The sulfur carrier subunit of molybdopterin synthase from Oceanospirillaceae posed a problem of mixed chemistry. Its site combined aromatic and aliphatic side chains on strands with loops bearing prolines, acidic residues and exposed backbone. A binder had to cover the nonpolar surface while accommodating the polar groups around it.

Target sequence: MIRVYFFAKIKEQLSLDFFDLDIKTPCTVFDIRKSLISEFNTYEKLFSIDYAICAVNQELSDEKKCVESNDEVAFFPPVTGG

Starting minibinder, 94 residues: SARMIIGIMESIVDALAEQPRRAMNVLAQMAGELEDEPEEMRELGRELGELAEEAVERAREEAEDEEELEEIARNLAREARRIIRRMRRVARRQ

Folding the sequences together gives this model.
Amino acid sequence: MIRVYFFAKIKEQLSLDFFDLDIKTPCTVFDIRKSLISEFNTYEKLFSIDYAICAVNQELSDEKKCVESNDEVAFFPPVTGG
Amino acid sequence: SARMIIGIMESIVDALAEQPRRAMNVLAQMAGELEDEPEEMRELGRELGELAEEAVERAREEAEDEEELEEIARNLAREARRIIRRMRRVARRQ
């Protein structure tokens, strides 16, 4: 299980600061993104690779970044009002 | 938490060299996430956000000059790191 934190527009639209994602580890950021889209399917665009930036342990991360259960994962948009 | 936001912003500052326009915009947005923090941290967030927004505006005006864009990004990175160091000091006191 991985705790995923949300910021800015994503946090506001979901009305959630975080979500505990039930996913097997190790996994990739891609796996996490796909699982979040499944969990919040009415908000699919919020988690698309073209919109949501991911950080793992406070570092901006690409889709292949390996994630363990003790890692901190965050998603946030690139800009407001763009 | 403030700790997580500060760390993410530092990573965004590191991205200014490769993606200056995008990193500037993201930095301004993330600095705004400190608005719910105690006064000292909130003021530092506002300072960083205004600095990043000024850089975004300058970058838009200098759209055709890559050397000027690079200079804007370097100046922002230097000043942002100085503010982030102050933020980390404040966070340790809390």

All structures and binding outcomes here were predicted by computer, not measured.

The binder began with two helices against the site. On helix 1, Met4, Ile5, Ile8 and Ile12 covered a patch including target Tyr5, Phe7, Ala55, Leu60 and Phe76. Helix 2 ran from target Ile53 past the Pro77–Thr80 loop to Lys11. Each new design was made from the best so far, called the working design.

## Design 1: R22L/Q29M

Built from the starting sequence, the R22L/Q29M variant was predicted to be much the weaker binder. Binder Gln29 had hydrogen-bonded to the backbone of target Pro77 and Thr80, which methionine could only pack against. Binder Leu22 met target Pro78, whereas arginine had rested on Ile53. Either substitution could have caused the loss, and neither was kept.

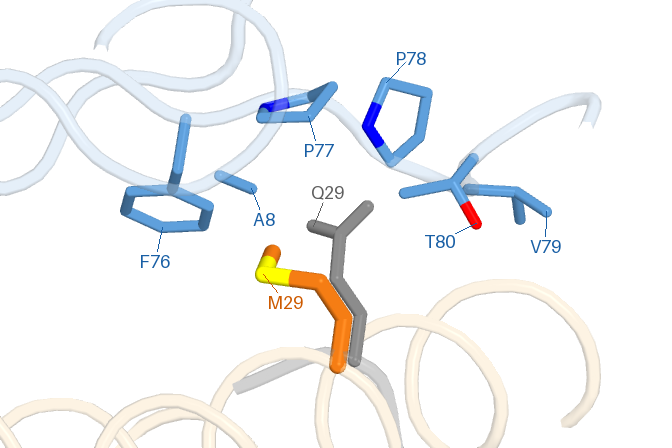
Q29M, with the old side chain in gray, the new in orange, and target residues including Pro77 and Thr80 in blue. These views use one predicted model apiece and draw its polar contacts as dashes; the text goes by what most predictions agree on, which may be fewer bonds.

## Design 2: R3E/M30F

The R3E/M30F variant was modelled as engaging the target far less strongly than the working design. Reversing the charge of binder Arg3 removed its salt bridge to target Glu72. Binder Phe30 retained methionine's contacts with target Phe7 and Phe76, but binder Gln29 lost its hold on target Pro77. Charge repulsion or displacement by the rigid ring may have contributed.

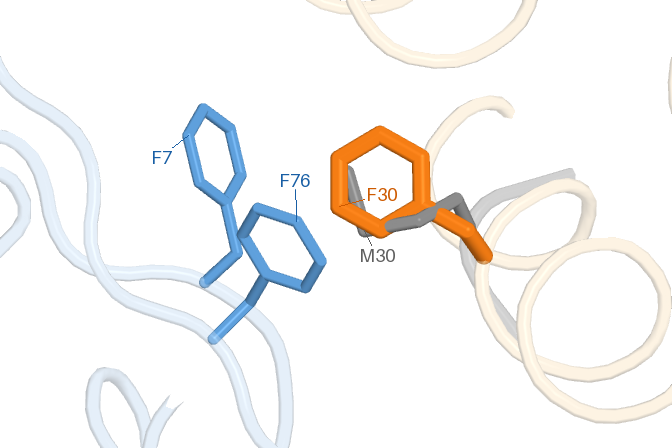
M30F beside target Phe7 and Phe76.

## Design 3: E35D

The binding prediction for E35D was essentially no change. Neither acid made steady contact with the target from this binder loop, so shortening the side chain while preserving its charge plausibly mattered little. The starting sequence remained the working design.

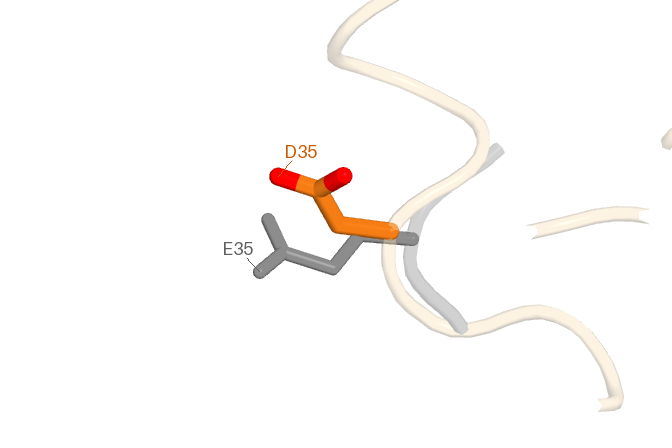
E35D, with no target residue near enough to be drawn.

## Design 4: S11F

With S11F, the binder's computed hold became far looser. Binder Ser11 had lain against target Glu59 and hydrogen-bonded to the backbone of Leu60, whereas the variant could not be placed reliably. Phenylalanine lacks the hydroxyl and was probably too large to sit so near the target's main chain.

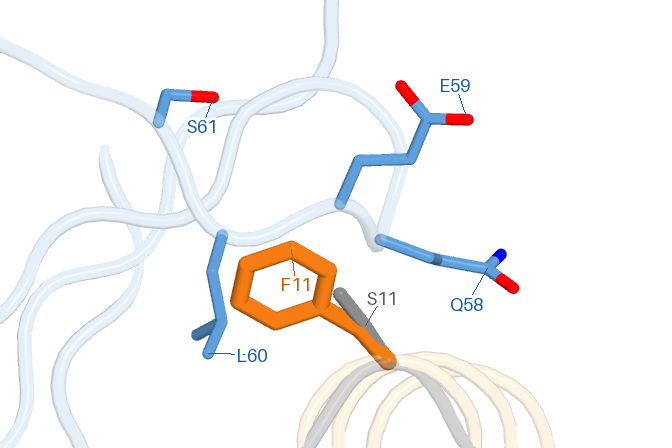
S11F laid onto the earlier design's pose, near target Gln58, Glu59, Leu60 and Ser61.

## Design 5: N25G/Q29V

N25G/Q29V was predicted to strengthen binding greatly. Binder Val29 kept contact with target Pro77, Val79 and Thr80 despite giving up glutamine's hydrogen bonds. Binder Gly25 only grazed target Pro78, where asparagine had leaned on Val79. Smaller, less polar residues may have fitted this loop with less cost in shedding water, although the contacts alone did not explain the gain. Both substitutions entered the working design.

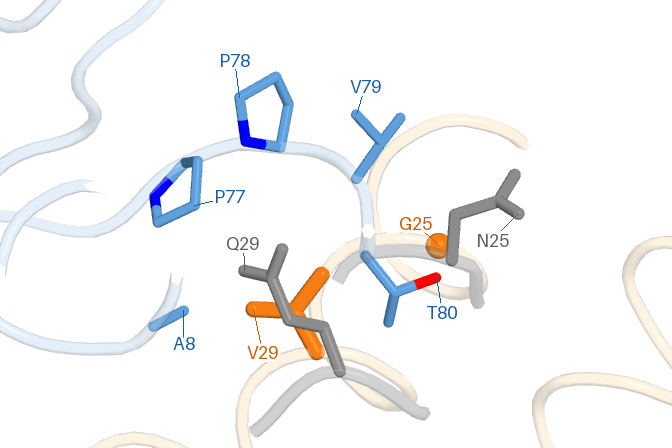
N25G/Q29V beside target Ala8 and Pro77 through Thr80.

## Design 6: R22M

Bearing R22M, the binder was expected to bind much less strongly. Methionine touched target Ile53 just as binder Arg22 had, so packing offered no explanation. The result suggested that arginine's charged, hydrogen-bonding tip mattered in addition to its aliphatic stem.

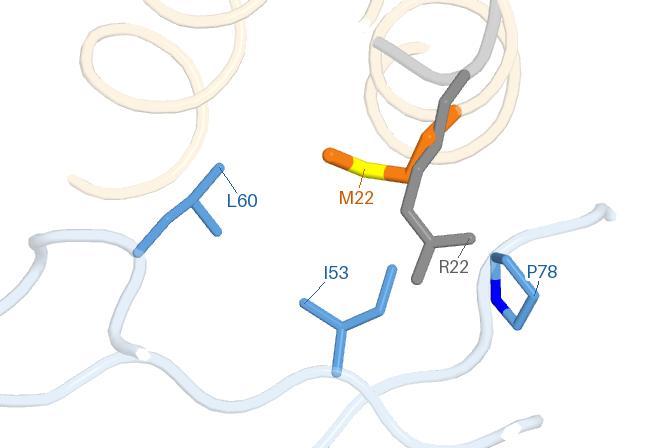
R22M near target Ile53, Leu60 and Pro78.

## Design 7: I8G

The I8G variant was predicted to be a far weaker binder than the working design. Binder Ile8 had nestled among target Ala55, Gln58 and Phe76, and without it no dependable complex emerged. Glycine probably left a cavity and may also have destabilized helix 1.

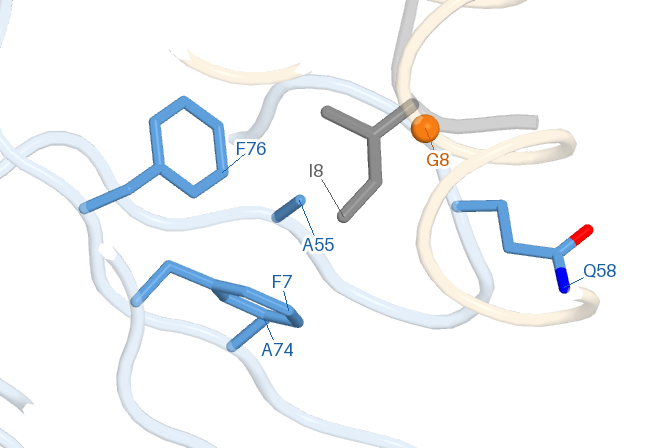
I8G among target residues including Ala55, Gln58 and Phe76.

## Design 8: I8L/V29Y

In the calculations, I8L/V29Y engaged the target far less strongly than the working design did. Its position on the target was uncertain. Leucine moved the branch point of a side chain that had fitted against target Ala55 and Phe76, while tyrosine added bulk where valine had met the Pro77 loop. Either shape could have been at fault.

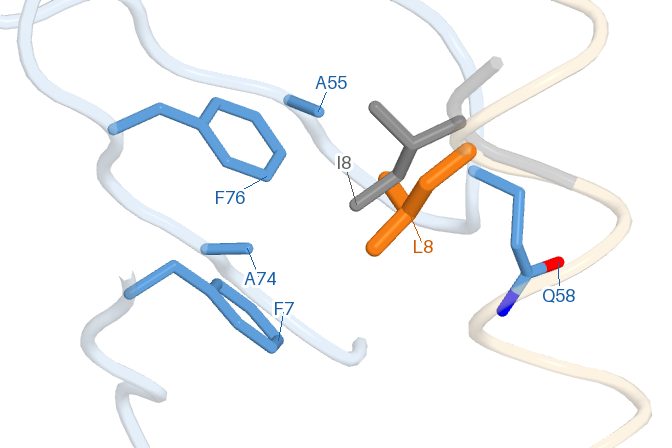
I8L with target Phe7, Ala55, Gln58, Ala74 and Phe76.

## Design 9: I5A/V29N

The predicted result for I5A/V29N was a large loss of binding. Binder Ala5 scarcely reached target Phe7, which isoleucine had covered, and binder Asn29 only skimmed valine's former partners. Binder Ile8 gained contact with target Phe7, but this apparently could not offset the thinner nonpolar packing.

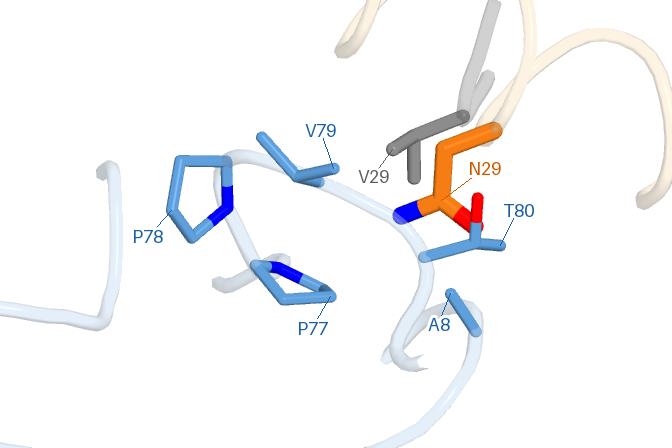
V29N near target Ala8, Pro77, Val79 and Thr80.

## Design 10: V29W

V29W sharply loosened the binder's modelled grip. Valine's fit against target Pro77, Val79 and Thr80 gave way to an ill-defined complex. Because this substitution came alone, it suggested that the loop had no room for a large indole ring.

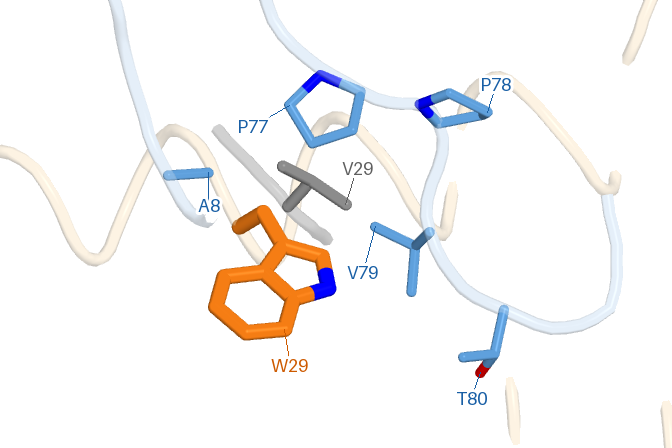
V29W facing target Ala8 and Pro77 through Thr80.

## Design 11: G7L/V29R

G7L/V29R was predicted to weaken binding severely, and no bound arrangement could be trusted. Binder Gly7 had lightly touched target Gln58, so leucine may have crowded that spot. Arginine, meanwhile, put a long, charged chain where binder Val29 had met a largely nonpolar surface. Their effects could not be separated.

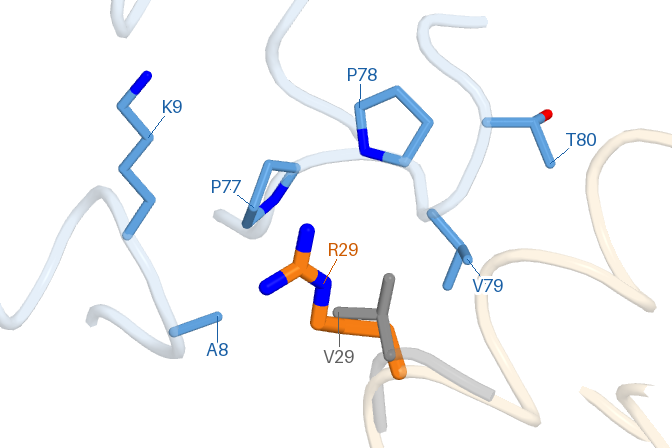
V29R near target Ala8, Lys9 and Pro77 through Thr80.

## Design 12: G25V/M30Y

Carrying G25V/M30Y, the binder was expected to bind far less strongly, and its placement was unresolved. Binder Gly25 had brushed target Pro78, and binder Met30 had lain against target Phe7 and Phe76. A branched side chain at the first position or a stiff phenol at the second might have held helix 2 away.

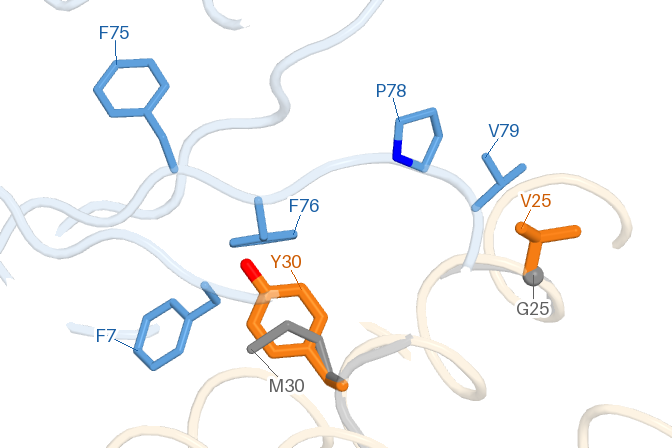
G25V/M30Y laid onto the earlier design's pose, near target Phe7, Phe76, Pro78 and Val79.

## Design 13: M4L/V29A

Built from the working design, M4L/V29A was computed to be much the weaker binder. Binder Leu4 preserved methionine's contacts with target Tyr5 and Phe7 but exchanged Glu72 for Gln58. Binder Ala29 kept target Thr80 and lost Pro77 and Val79. Alanine may have been too small, though leucine could have shared the cost.

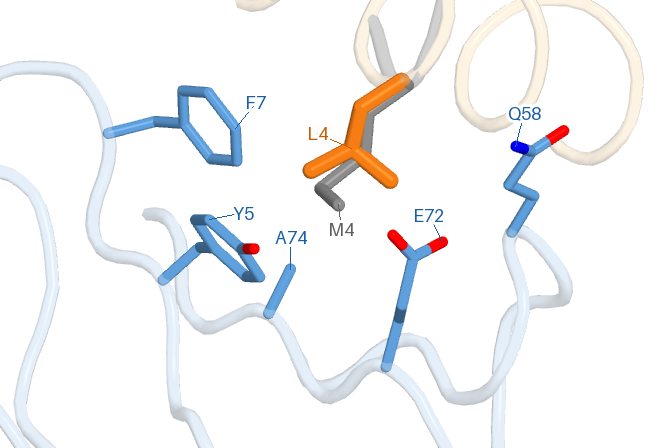
M4L with target Tyr5, Phe7, Gln58 and Glu72.

## Design 14: I8V/R22V

The I8V/R22V variant was modelled as engaging the target far more weakly than the working design, with no reliable orientation. Valine shortened binder Ile8, which had reached target Ala55, Gln58 and Phe76. It also removed the length and charge of binder Arg22 beside target Ile53. Either loss might have sufficed.

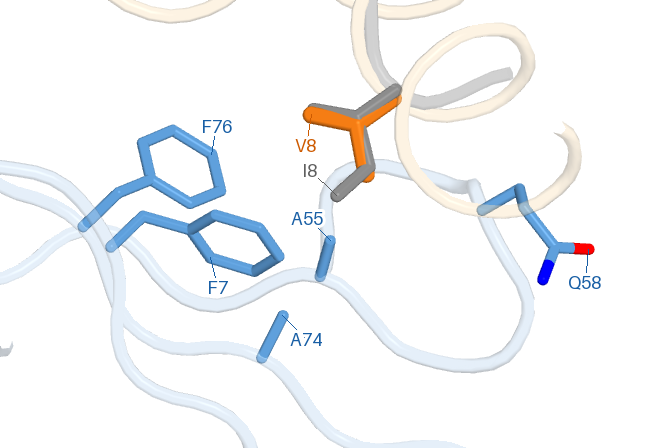
I8V near target Ala55, Gln58 and Phe76.

## Design 15: V26A

The binding prediction for V26A was a gain. Binder Ala26 gave up valine's contact with target Ile53, stayed against Phe76 and formed a backbone-to-backbone hydrogen bond with Pro78. Elsewhere, binder Ile12 reached target Phe76, and binder Arg22 hydrogen-bonded to the backbone of target Ile49 and Asp50. The smaller side chain probably let the helices settle closer. V26A joined the working design.

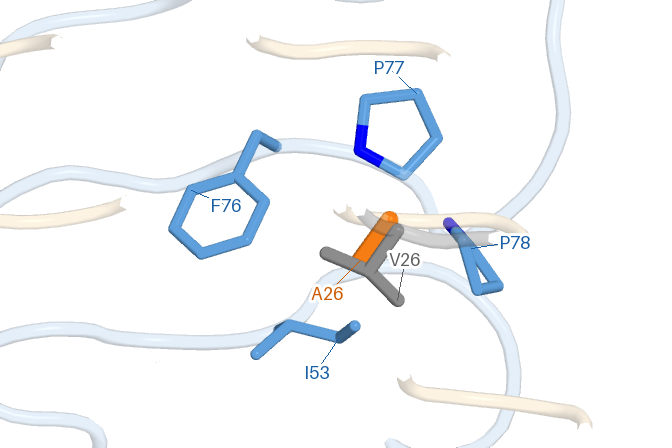
V26A beside target Ile53, Phe76, Pro77 and Pro78.

## Design 16: G25Y

With G25Y, the predicted hold became far looser. Tyrosine lay against target Pro78 and Val79, which glycine had only brushed. However, binder Ala26 left target Phe76, and binder Arg22 lost its bond to target Asp50. The ring seemed to gain local contact by propping helix 2 away from its other partners.

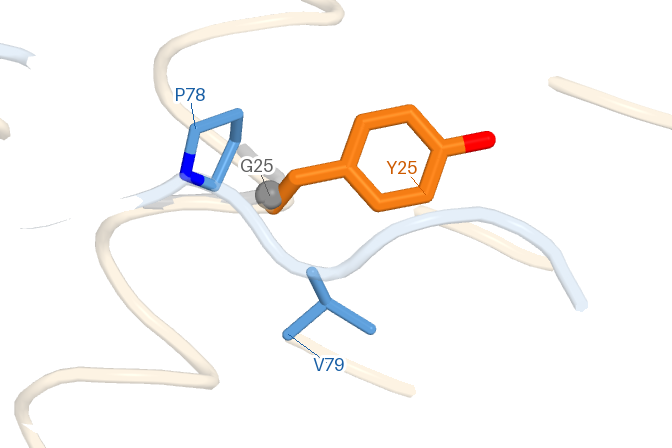
G25Y beside target Pro78 and Val79.

## Design 17: G25N

G25N, which restored the starting residue, was predicted to weaken binding. Like glycine, asparagine hardly touched target Pro78 and Val79, yet binder Ala26 again lost target Phe76. The penalty was milder than tyrosine's, consistent with a cost of bulk, and indicated that glycine itself contributed to the working design.

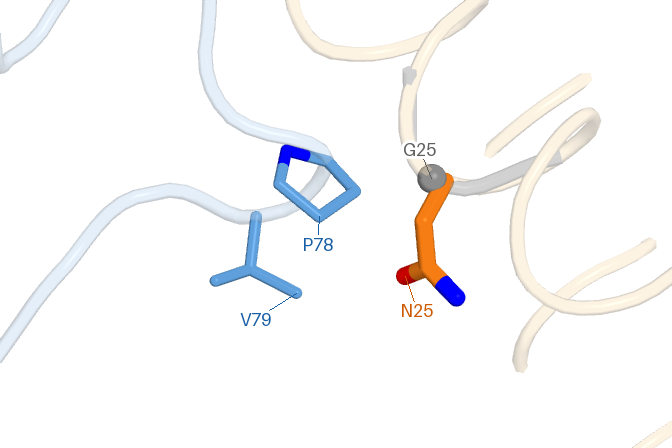
G25N beside target Pro78 and Val79.

## Design 18: S11L

Bearing S11L, the binder was expected to bind much less strongly, and no convincing complex resulted. Like phenylalanine, leucine added bulk near target Glu59 and could not reproduce serine's hydrogen bond to the Leu60 backbone. Small size, the hydroxyl or both appeared to matter.

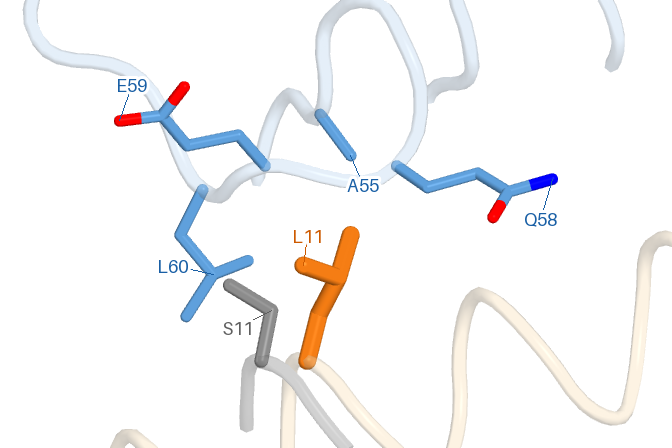
S11L near target Ala55, Gln58, Glu59 and Leu60.

## Design 19: R22M/V29Q

The R22M/V29Q variant was predicted to be a far weaker binder than the working design. Binder Met22 kept contact with target Ile53 and Pro78 but lacked arginine's bonds to Ile49 and Asp50. Of valine's partners, binder Gln29 retained only target Val79, and binder Ala26 slipped off target Phe76. Both substitutions may have unseated helix 2, and neither was kept.

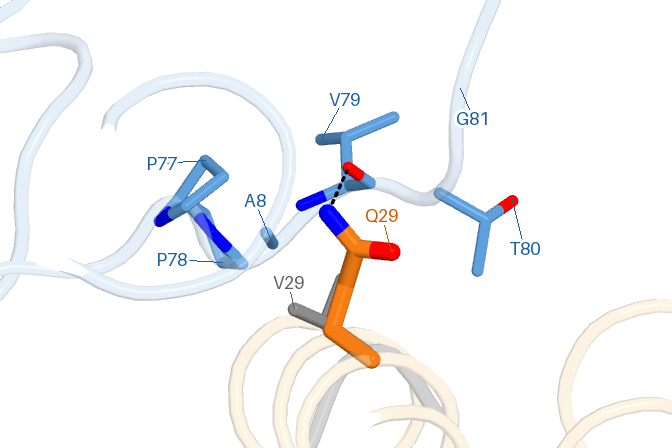
V29Q near target Ala8 and Pro77 through Gly81.

## What the target wanted

The best design was design 15, which carried N25G/V26A/Q29V and was predicted to bind far more strongly than the start, with a confidently modelled interface.

Final sequence: SARMIIGIMESIVDALAEQPRRAMGALAVMAGELEDEPEEMRELGRELGELAEEAVERAREEAEDEEELEEIARNLAREARRIIRRMRRVARRQ

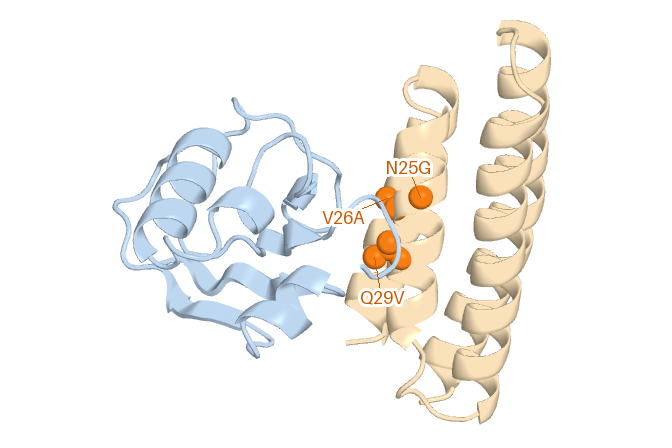
The whole final complex, with the target pale blue, the binder pale orange and the side chains that differ from the start as orange spheres.

On binder helix 1, the predictions favored nonpolar Met4, Ile5, Ile8 and Ile12 over the target patch around Phe7 and Phe76. Every design that replaced binder Ile8 fared badly, although only glycine was tried alone. Binder position 11 suited a small hydrogen-bonding serine, and bulky hydrophobic residues there were strongly disfavored.

On binder helix 2, they favored Gly25, Ala26 and compact, nonpolar Val29 along target Phe76 to Thr80, with binder Arg22 reaching the target backbone at Ile49 and Asp50. Binder Met30 covered the target's two phenylalanines, while binder Glu33, never varied, bonded to the backbone of target Ala8 and paired with Lys11.

The changes to avoid, on these predictions, were added bulk at binder position 25, loss of arginine at 22 and a large ring at 29. Evidence against alanine or polar residues at 29, and aromatics at 30, came only from paired substitutions. Overall, the predictions favored a close approach, with small residues facing the target's proline loop, larger aliphatic ones covering its strands, and hydrogen bonds to its backbone at the edges.